# Shaping a minibinder for a Streptomyces acetyltransferase

The target was an acetyltransferase from Streptomyces, possibly a single domain of the enzyme. Its binding site comprised a strand near the start of the chain, an adjacent helical surface and several surrounding loops. The binder was a 63-residue miniprotein.

Target sequence: MVGHIAVNSPQPEEEVARLWRETSGDDDSHIGVLARLFVAREARKASVGKLLMEAATAFARERHLRLVLEVLTKDAAAIRLYERLGWQRIGEAVHTFGGKQVDAVCFVAPA

Starting binder sequence: QLKLVELALDPYERRNGGPRFVAYIAEDPEEFLRRLQEIYEKWDKREISDEEFDRRIRELAEQ

All structures and binding effects were computed, not measured. Each trial mutated the current lead, initially the starting binder, and a variant replaced it only if predicted to bind better.

## Trial 1: Binder positions 10 and 36

With p.Asp10Glu + p.Leu36Val, predicted binding came out far weaker than for the current lead. The longer Glu10, in a loop, reached target Phe59 and formed a salt bridge with Arg63. However, Val36 in the first helix lost leucine's contact with target Met1, and binder Gly17 and Gly18 lost some hydrogen bonding to target Ser9. These losses may have outweighed the new ion pair.

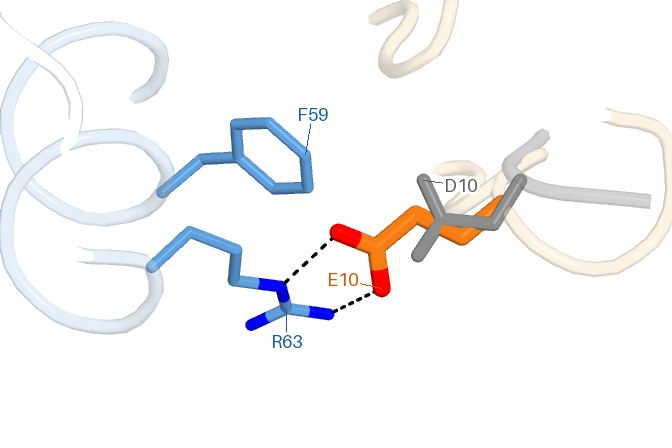
The p.Asp10Glu site beside target Phe59 and Arg63, with the old side chain gray, the new one orange and target residues blue. Throughout, dashed lines are the polar contacts of just the one model drawn; the text counts only contacts that most of the models share.

## Trial 2: Binder positions 20 and 58

When p.Arg20Lys + p.Arg58Lys was introduced, predicted affinity held about level, and the current lead stayed. Lys20, on the second strand, kept the backbone hydrogen bond to target Val7 and traded contact with Leu65 for Asn8. Lys58, in the second helix, still lay against target Phe38. Both mutations preserved a long, positive side chain, which may explain the tolerance.

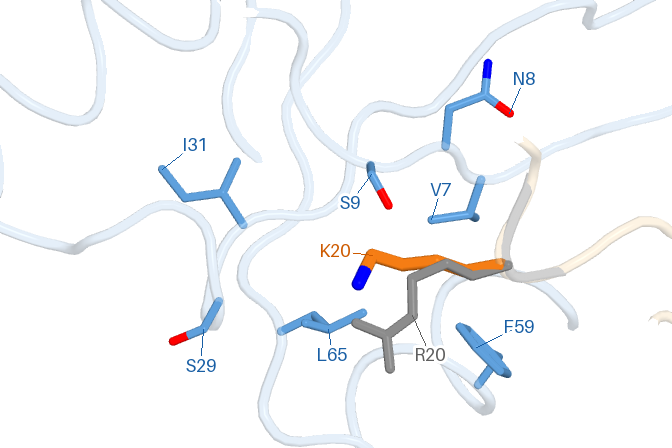
The p.Arg20Lys site with target Val7, Asn8, Ser9, Phe59 and Leu65.

## Trial 3: Binder position 23

The mutation p.Ala23Ile greatly weakened predicted binding. Ala23, on the second strand, had paired its backbone with target Ile5, whereas the variant could not be placed reliably on the target. A branched side chain probably needed more room than this position offered.

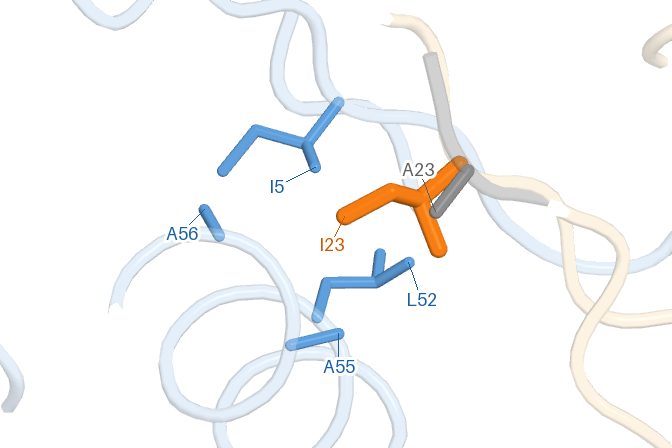
The p.Ala23Ile site with target Ile5, Leu52, Ala55 and Ala56.

## Trial 4: Binder positions 16 and 18

Once p.Asn16Phe + p.Gly18Leu was considered, binding was expected to decrease. Loop residue 16 shifted from target Pro12 to Gln11, Leu18 found no lasting contact, and the hydrogen bonds from positions 17 and 18 to target Ser9 disappeared. The bulkier pair may have reshaped the loop, although neither mutation was tested alone.

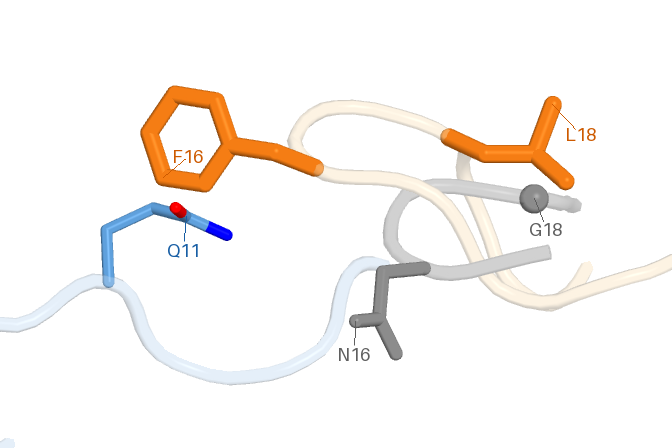
The p.Asn16Phe + p.Gly18Leu sites near target Gln11, with the old binder superimposed on the new pose.

## Trial 5: Binder position 24

With p.Tyr24Leu, predicted binding came out weaker. Both side chains rested against target Met1 from the second strand, so the contacts did not explain the decline. The broad aromatic ring may have covered methionine better or supported the binder's own fold.

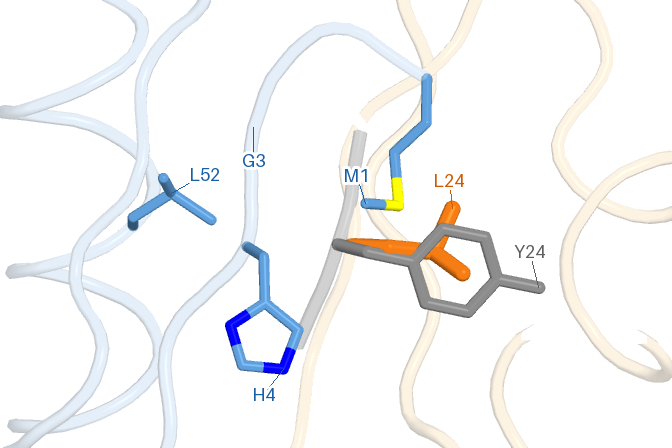
The p.Tyr24Leu site with target Met1, Gly3, His4 and Leu52.

## Trial 6: Binder position 18

When p.Gly18Ile was introduced, predicted affinity was essentially unchanged, and the mutation was not kept. Ile18 gave up glycine's hydrogen bonds to target Ser9 but packed against Asn8 and Gln11. The new packing apparently compensated, so glycine was not indispensable here.

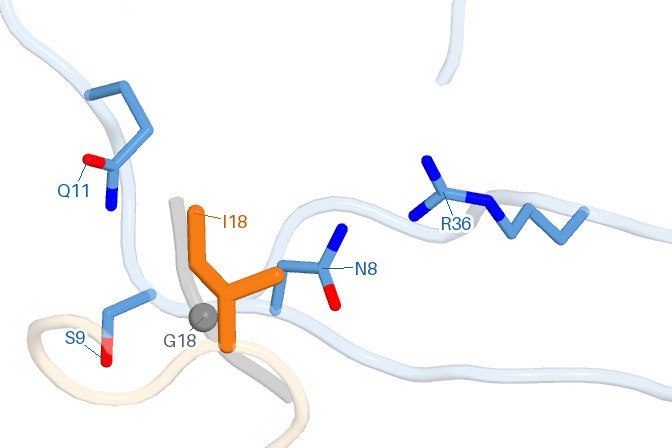
The p.Gly18Ile site with target Asn8, Ser9 and Gln11.

## Trial 7: Binder position 54

The mutation p.Asp54Trp sharply reduced predicted binding. Asp54, in the second helix, had formed a salt bridge with target Arg36. Tryptophan lay against Arg36 and Ala6 but could not pair with the charge, and the binder's glycine loop also lost hydrogen bonds to target Ser9. Added bulk seemed a poor substitute for the carboxylate.

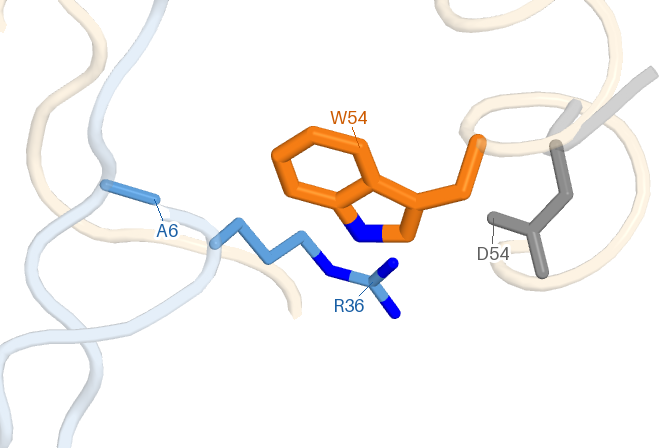
The p.Asp54Trp site with target Ala6 and Arg36, with the old binder superimposed on the new pose.

## Trial 8: Binder position 20

Once p.Arg20Tyr was considered, binding was expected to stay level with the current lead, which was retained. Tyr20 preserved the backbone bond to target Val7 and the packing against Phe59 and Leu65, while removing a positive charge near target Arg63. That repulsion was therefore probably minor, or its relief was offset elsewhere.

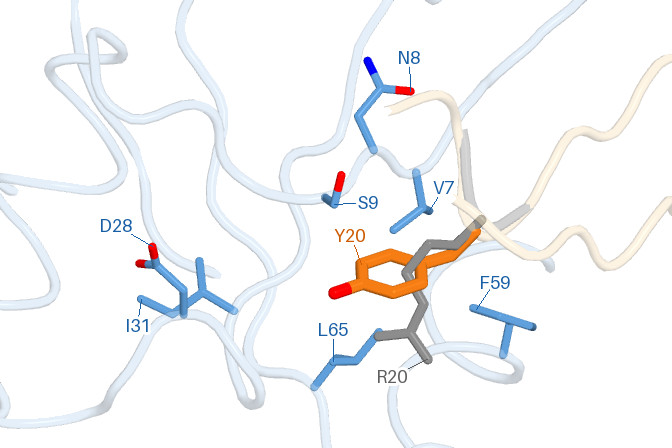
The p.Arg20Tyr site with target Val7, Asn8, Ser9, Phe59 and Leu65.

## Trial 9: Binder position 25

With p.Ile25Ala, predicted binding came out weaker. This strand position kept its backbone bonds to target Val2 and Gly3, but alanine could not reach the hydrophobic patch of Val48, Leu51 and Leu52. Strand pairing alone apparently could not make up for the missing nonpolar contact.

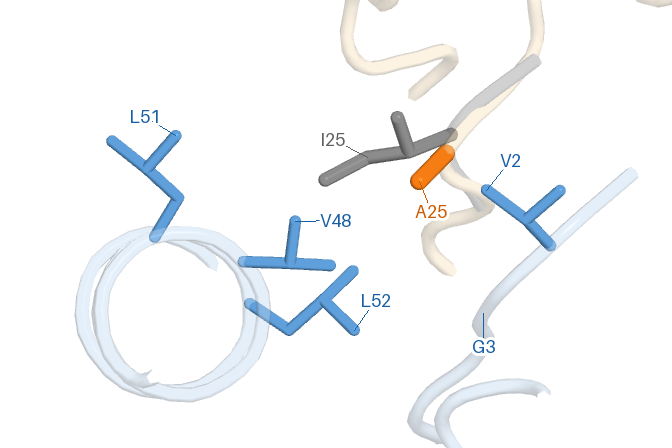
The p.Ile25Ala site with target Val2, Gly3, Val48, Leu51 and Leu52.

## Trial 10: Binder position 23

When p.Ala23Gln was introduced, predicted affinity fell steeply. As with isoleucine, no dependable binding arrangement emerged to preserve the pairing with target Ile5. The same result from a polar and a nonpolar replacement pointed to size as the likely constraint.

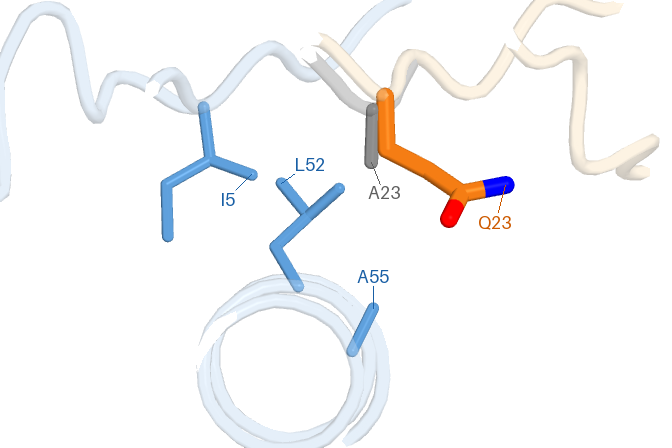
The p.Ala23Gln site with target Ile5, Leu52 and Ala55.

## Trial 11: Binder positions 17 and 25

The pair p.Gly17Asn + p.Ile25Met weakened predicted binding. Met25 still reached the target's hydrophobic helical patch but no longer packed against Val2. Asn17 touched target Gln11, while positions 17 and 18 both lost their hydrogen bonds to Ser9. Either mutation could have been responsible.

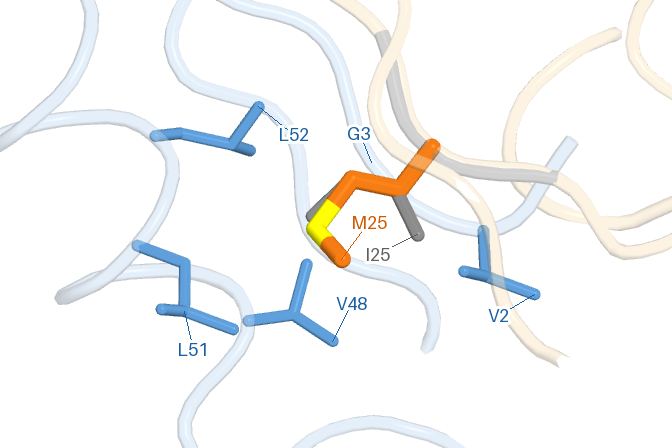
The p.Ile25Met site with target Val2, Gly3, Val48, Leu51 and Leu52.

## Trial 12: Binder positions 20 and 26

Once p.Arg20Gln + p.Ala26Ser was considered, binding was expected to decrease. Gln20 hydrogen-bonded to target Ser9 but lost contact with Leu65, and the glycine loop lost bonds to Ser9. Strand residue 26 only grazed target Met1 in either form. Lys20 had shed similar contacts without a clear penalty, so the cause remained uncertain.

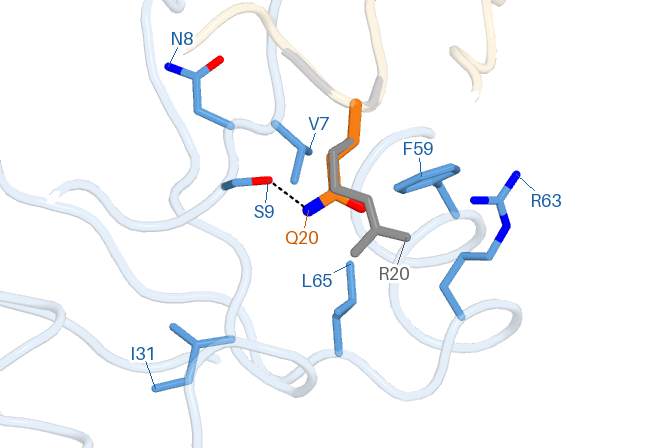
The p.Arg20Gln site with target Val7, Ser9, Phe59, Arg63 and Leu65.

## Trial 13: Binder position 61

With p.Ala61Leu, predicted binding came out stronger, and the variant became the current lead. Ala61, late in the second helix, had scarcely reached the target, whereas leucine packed against target Met1, Val2, Gly3 and Phe38. It probably filled a vacant, largely nonpolar space, outweighing the lost contact between binder Ile25 and target Val48.

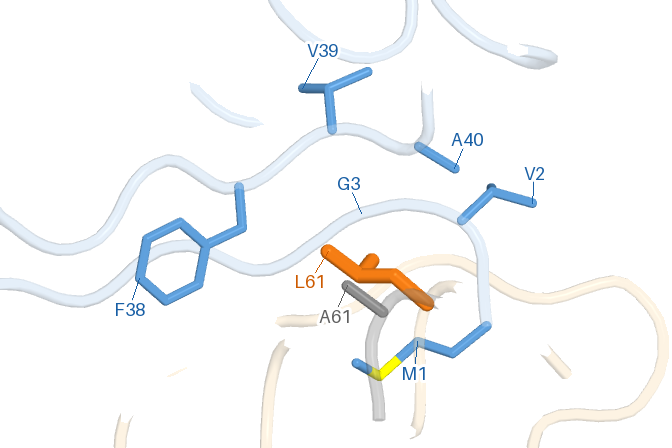
The p.Ala61Leu site with target Met1, Val2, Gly3 and Phe38.

## Trial 14: Binder positions 43 and 53

When p.Trp43Leu + p.Phe53Ala was introduced, predicted affinity rose, and both mutations joined the current lead. Residue 43, in the first helix, remained marginal to target Arg36, while residue 53, in the second, largely withdrew from it. Binder Asp50 gained a salt bridge with that arginine, and binder Ile25 regained target Val48. Removing aromatic bulk may have let the charges meet, but neither mutation could be credited separately.

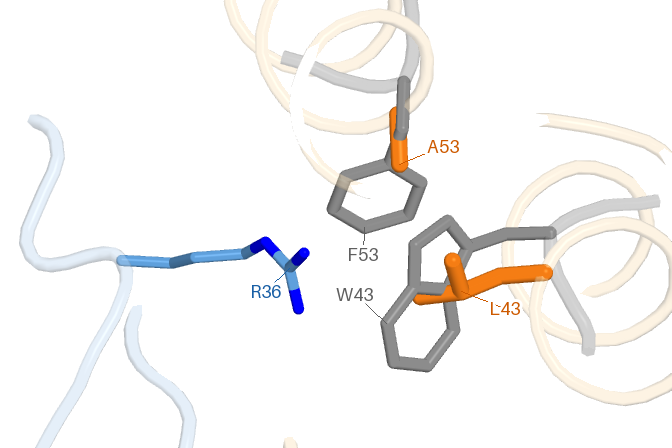
The p.Trp43Leu + p.Phe53Ala sites around target Arg36.

## Trial 15: Binder position 16

The mutation p.Asn16Pro strengthened predicted binding and was carried forward. Asn16 had no persistent target contact in the current lead, and proline only brushed target Ser9 through Pro12. However, binder Gly17 and Gly18 recovered backbone hydrogen bonds with target Ser9. Proline's restricted backbone probably held the loop in a shape suited to that pairing.

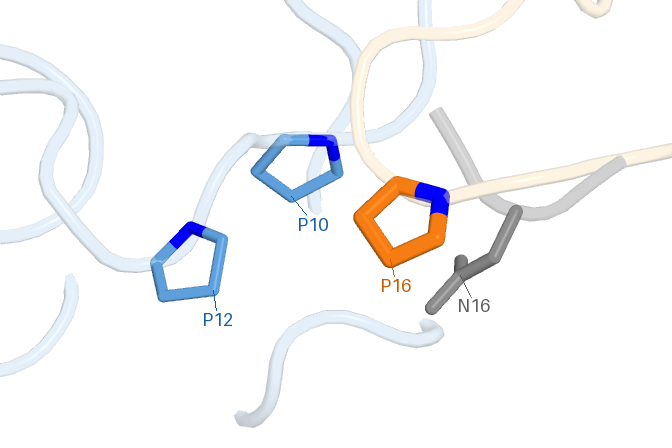
The p.Asn16Pro site near target Pro10 and Pro12, with the old binder superimposed on the new pose.

## Trial 16: Binder positions 19 and 32

Once p.Pro19Asn + p.Phe32Gly was considered, binding was expected to decrease. Loop residue Asn19 took over hydrogen bonding to target Ser9 from the glycines, and binder Arg20 lost its backbone bond to target Val7. Gly32 gave up phenylalanine's packing against target Met1 and may have destabilized the first helix. Their separate effects were unresolved.

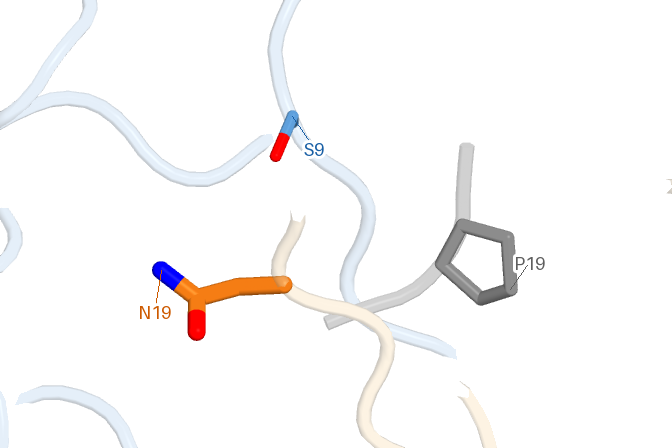
The p.Pro19Asn site beside target Ser9, with the old binder superimposed on the new pose.

## Trial 17: Binder position 2

With p.Leu2Ile, predicted binding came out about equal to the current lead, which stayed. Leucine had packed against target Val2, whereas isoleucine only skimmed Val48. This terminal loop contact therefore seemed to contribute little.

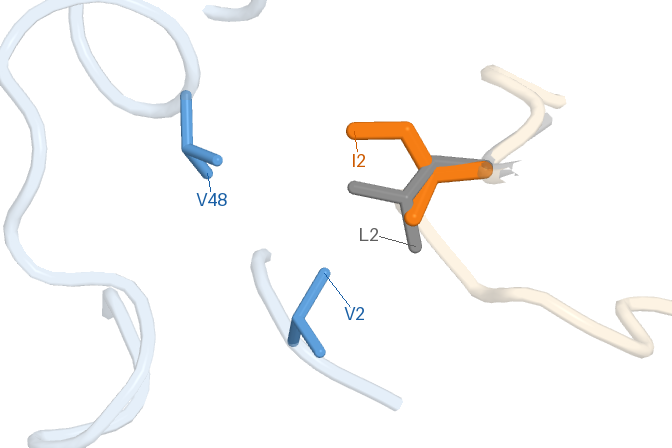
The p.Leu2Ile site with target Val2 and Val48.

## Trial 18: Binder positions 24 and 63

When p.Tyr24Glu + p.Gln63Leu was introduced, predicted affinity fell. Glu24 still touched target Met1 but placed a charge against a nonpolar side chain, while terminal Leu63 lost glutamine's backbone bond to Met1. The result was consistent with a preference for Tyr24, although either mutation could have contributed.

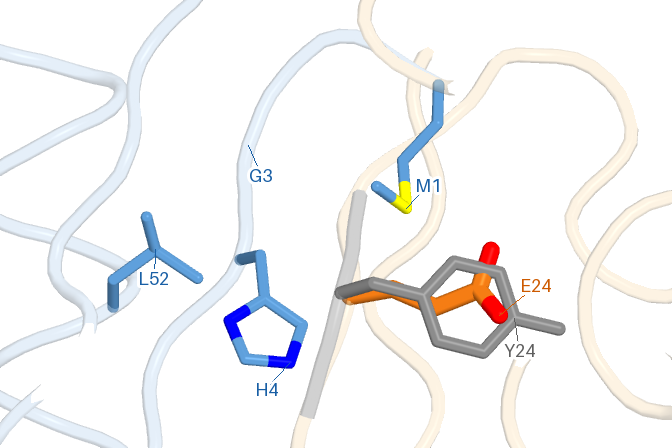
The p.Tyr24Glu site with target Met1, Gly3, His4 and Leu52.

## The final design

The best design carried p.Asn16Pro + p.Trp43Leu + p.Phe53Ala + p.Ala61Leu. It had a confidently modelled interface and was predicted to bind far better than the starting binder.

Final binder sequence: QLKLVELALDPYERRPGGPRFVAYIAEDPEEFLRRLQEIYEKLDKREISDEEADRRIRELLEQ

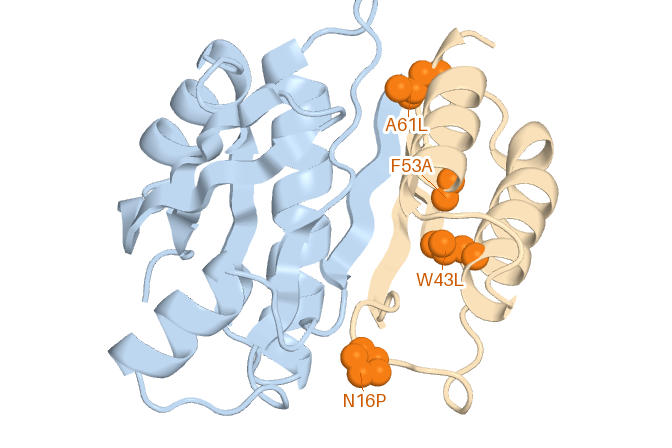
The whole final complex, with the target pale blue, the binder pale orange and the side chains that differ from the start as orange spheres.

## What the predictions favor

The predictions favored a binder strand, residues 20 to 25, paired with the backbone of target Val2 through Val7. Along it, position 23 needed to stay small, Tyr24 was preferred beside target Met1, and Ile25 supplied hydrophobic bulk for target Val48, Leu51 and Leu52. Binder Phe21, never varied, covered target Val7, Ala55, Ala56 and Phe59, while position 20 accepted arginine, lysine or tyrosine.

Around that strand, the models favored Leu61 against target Met1 and Phe38, acidic residues at 50 and 54 facing target Arg36, and Pro16 ahead of the glycines that bonded to target Ser9. Smaller side chains at binder positions 43 and 53 helped as a pair. The changes to avoid were enlarging Ala23, trimming Ile25, replacing Tyr24, exchanging the charge of Asp54 for bulk and, less certainly, stripping away the packing around target Met1.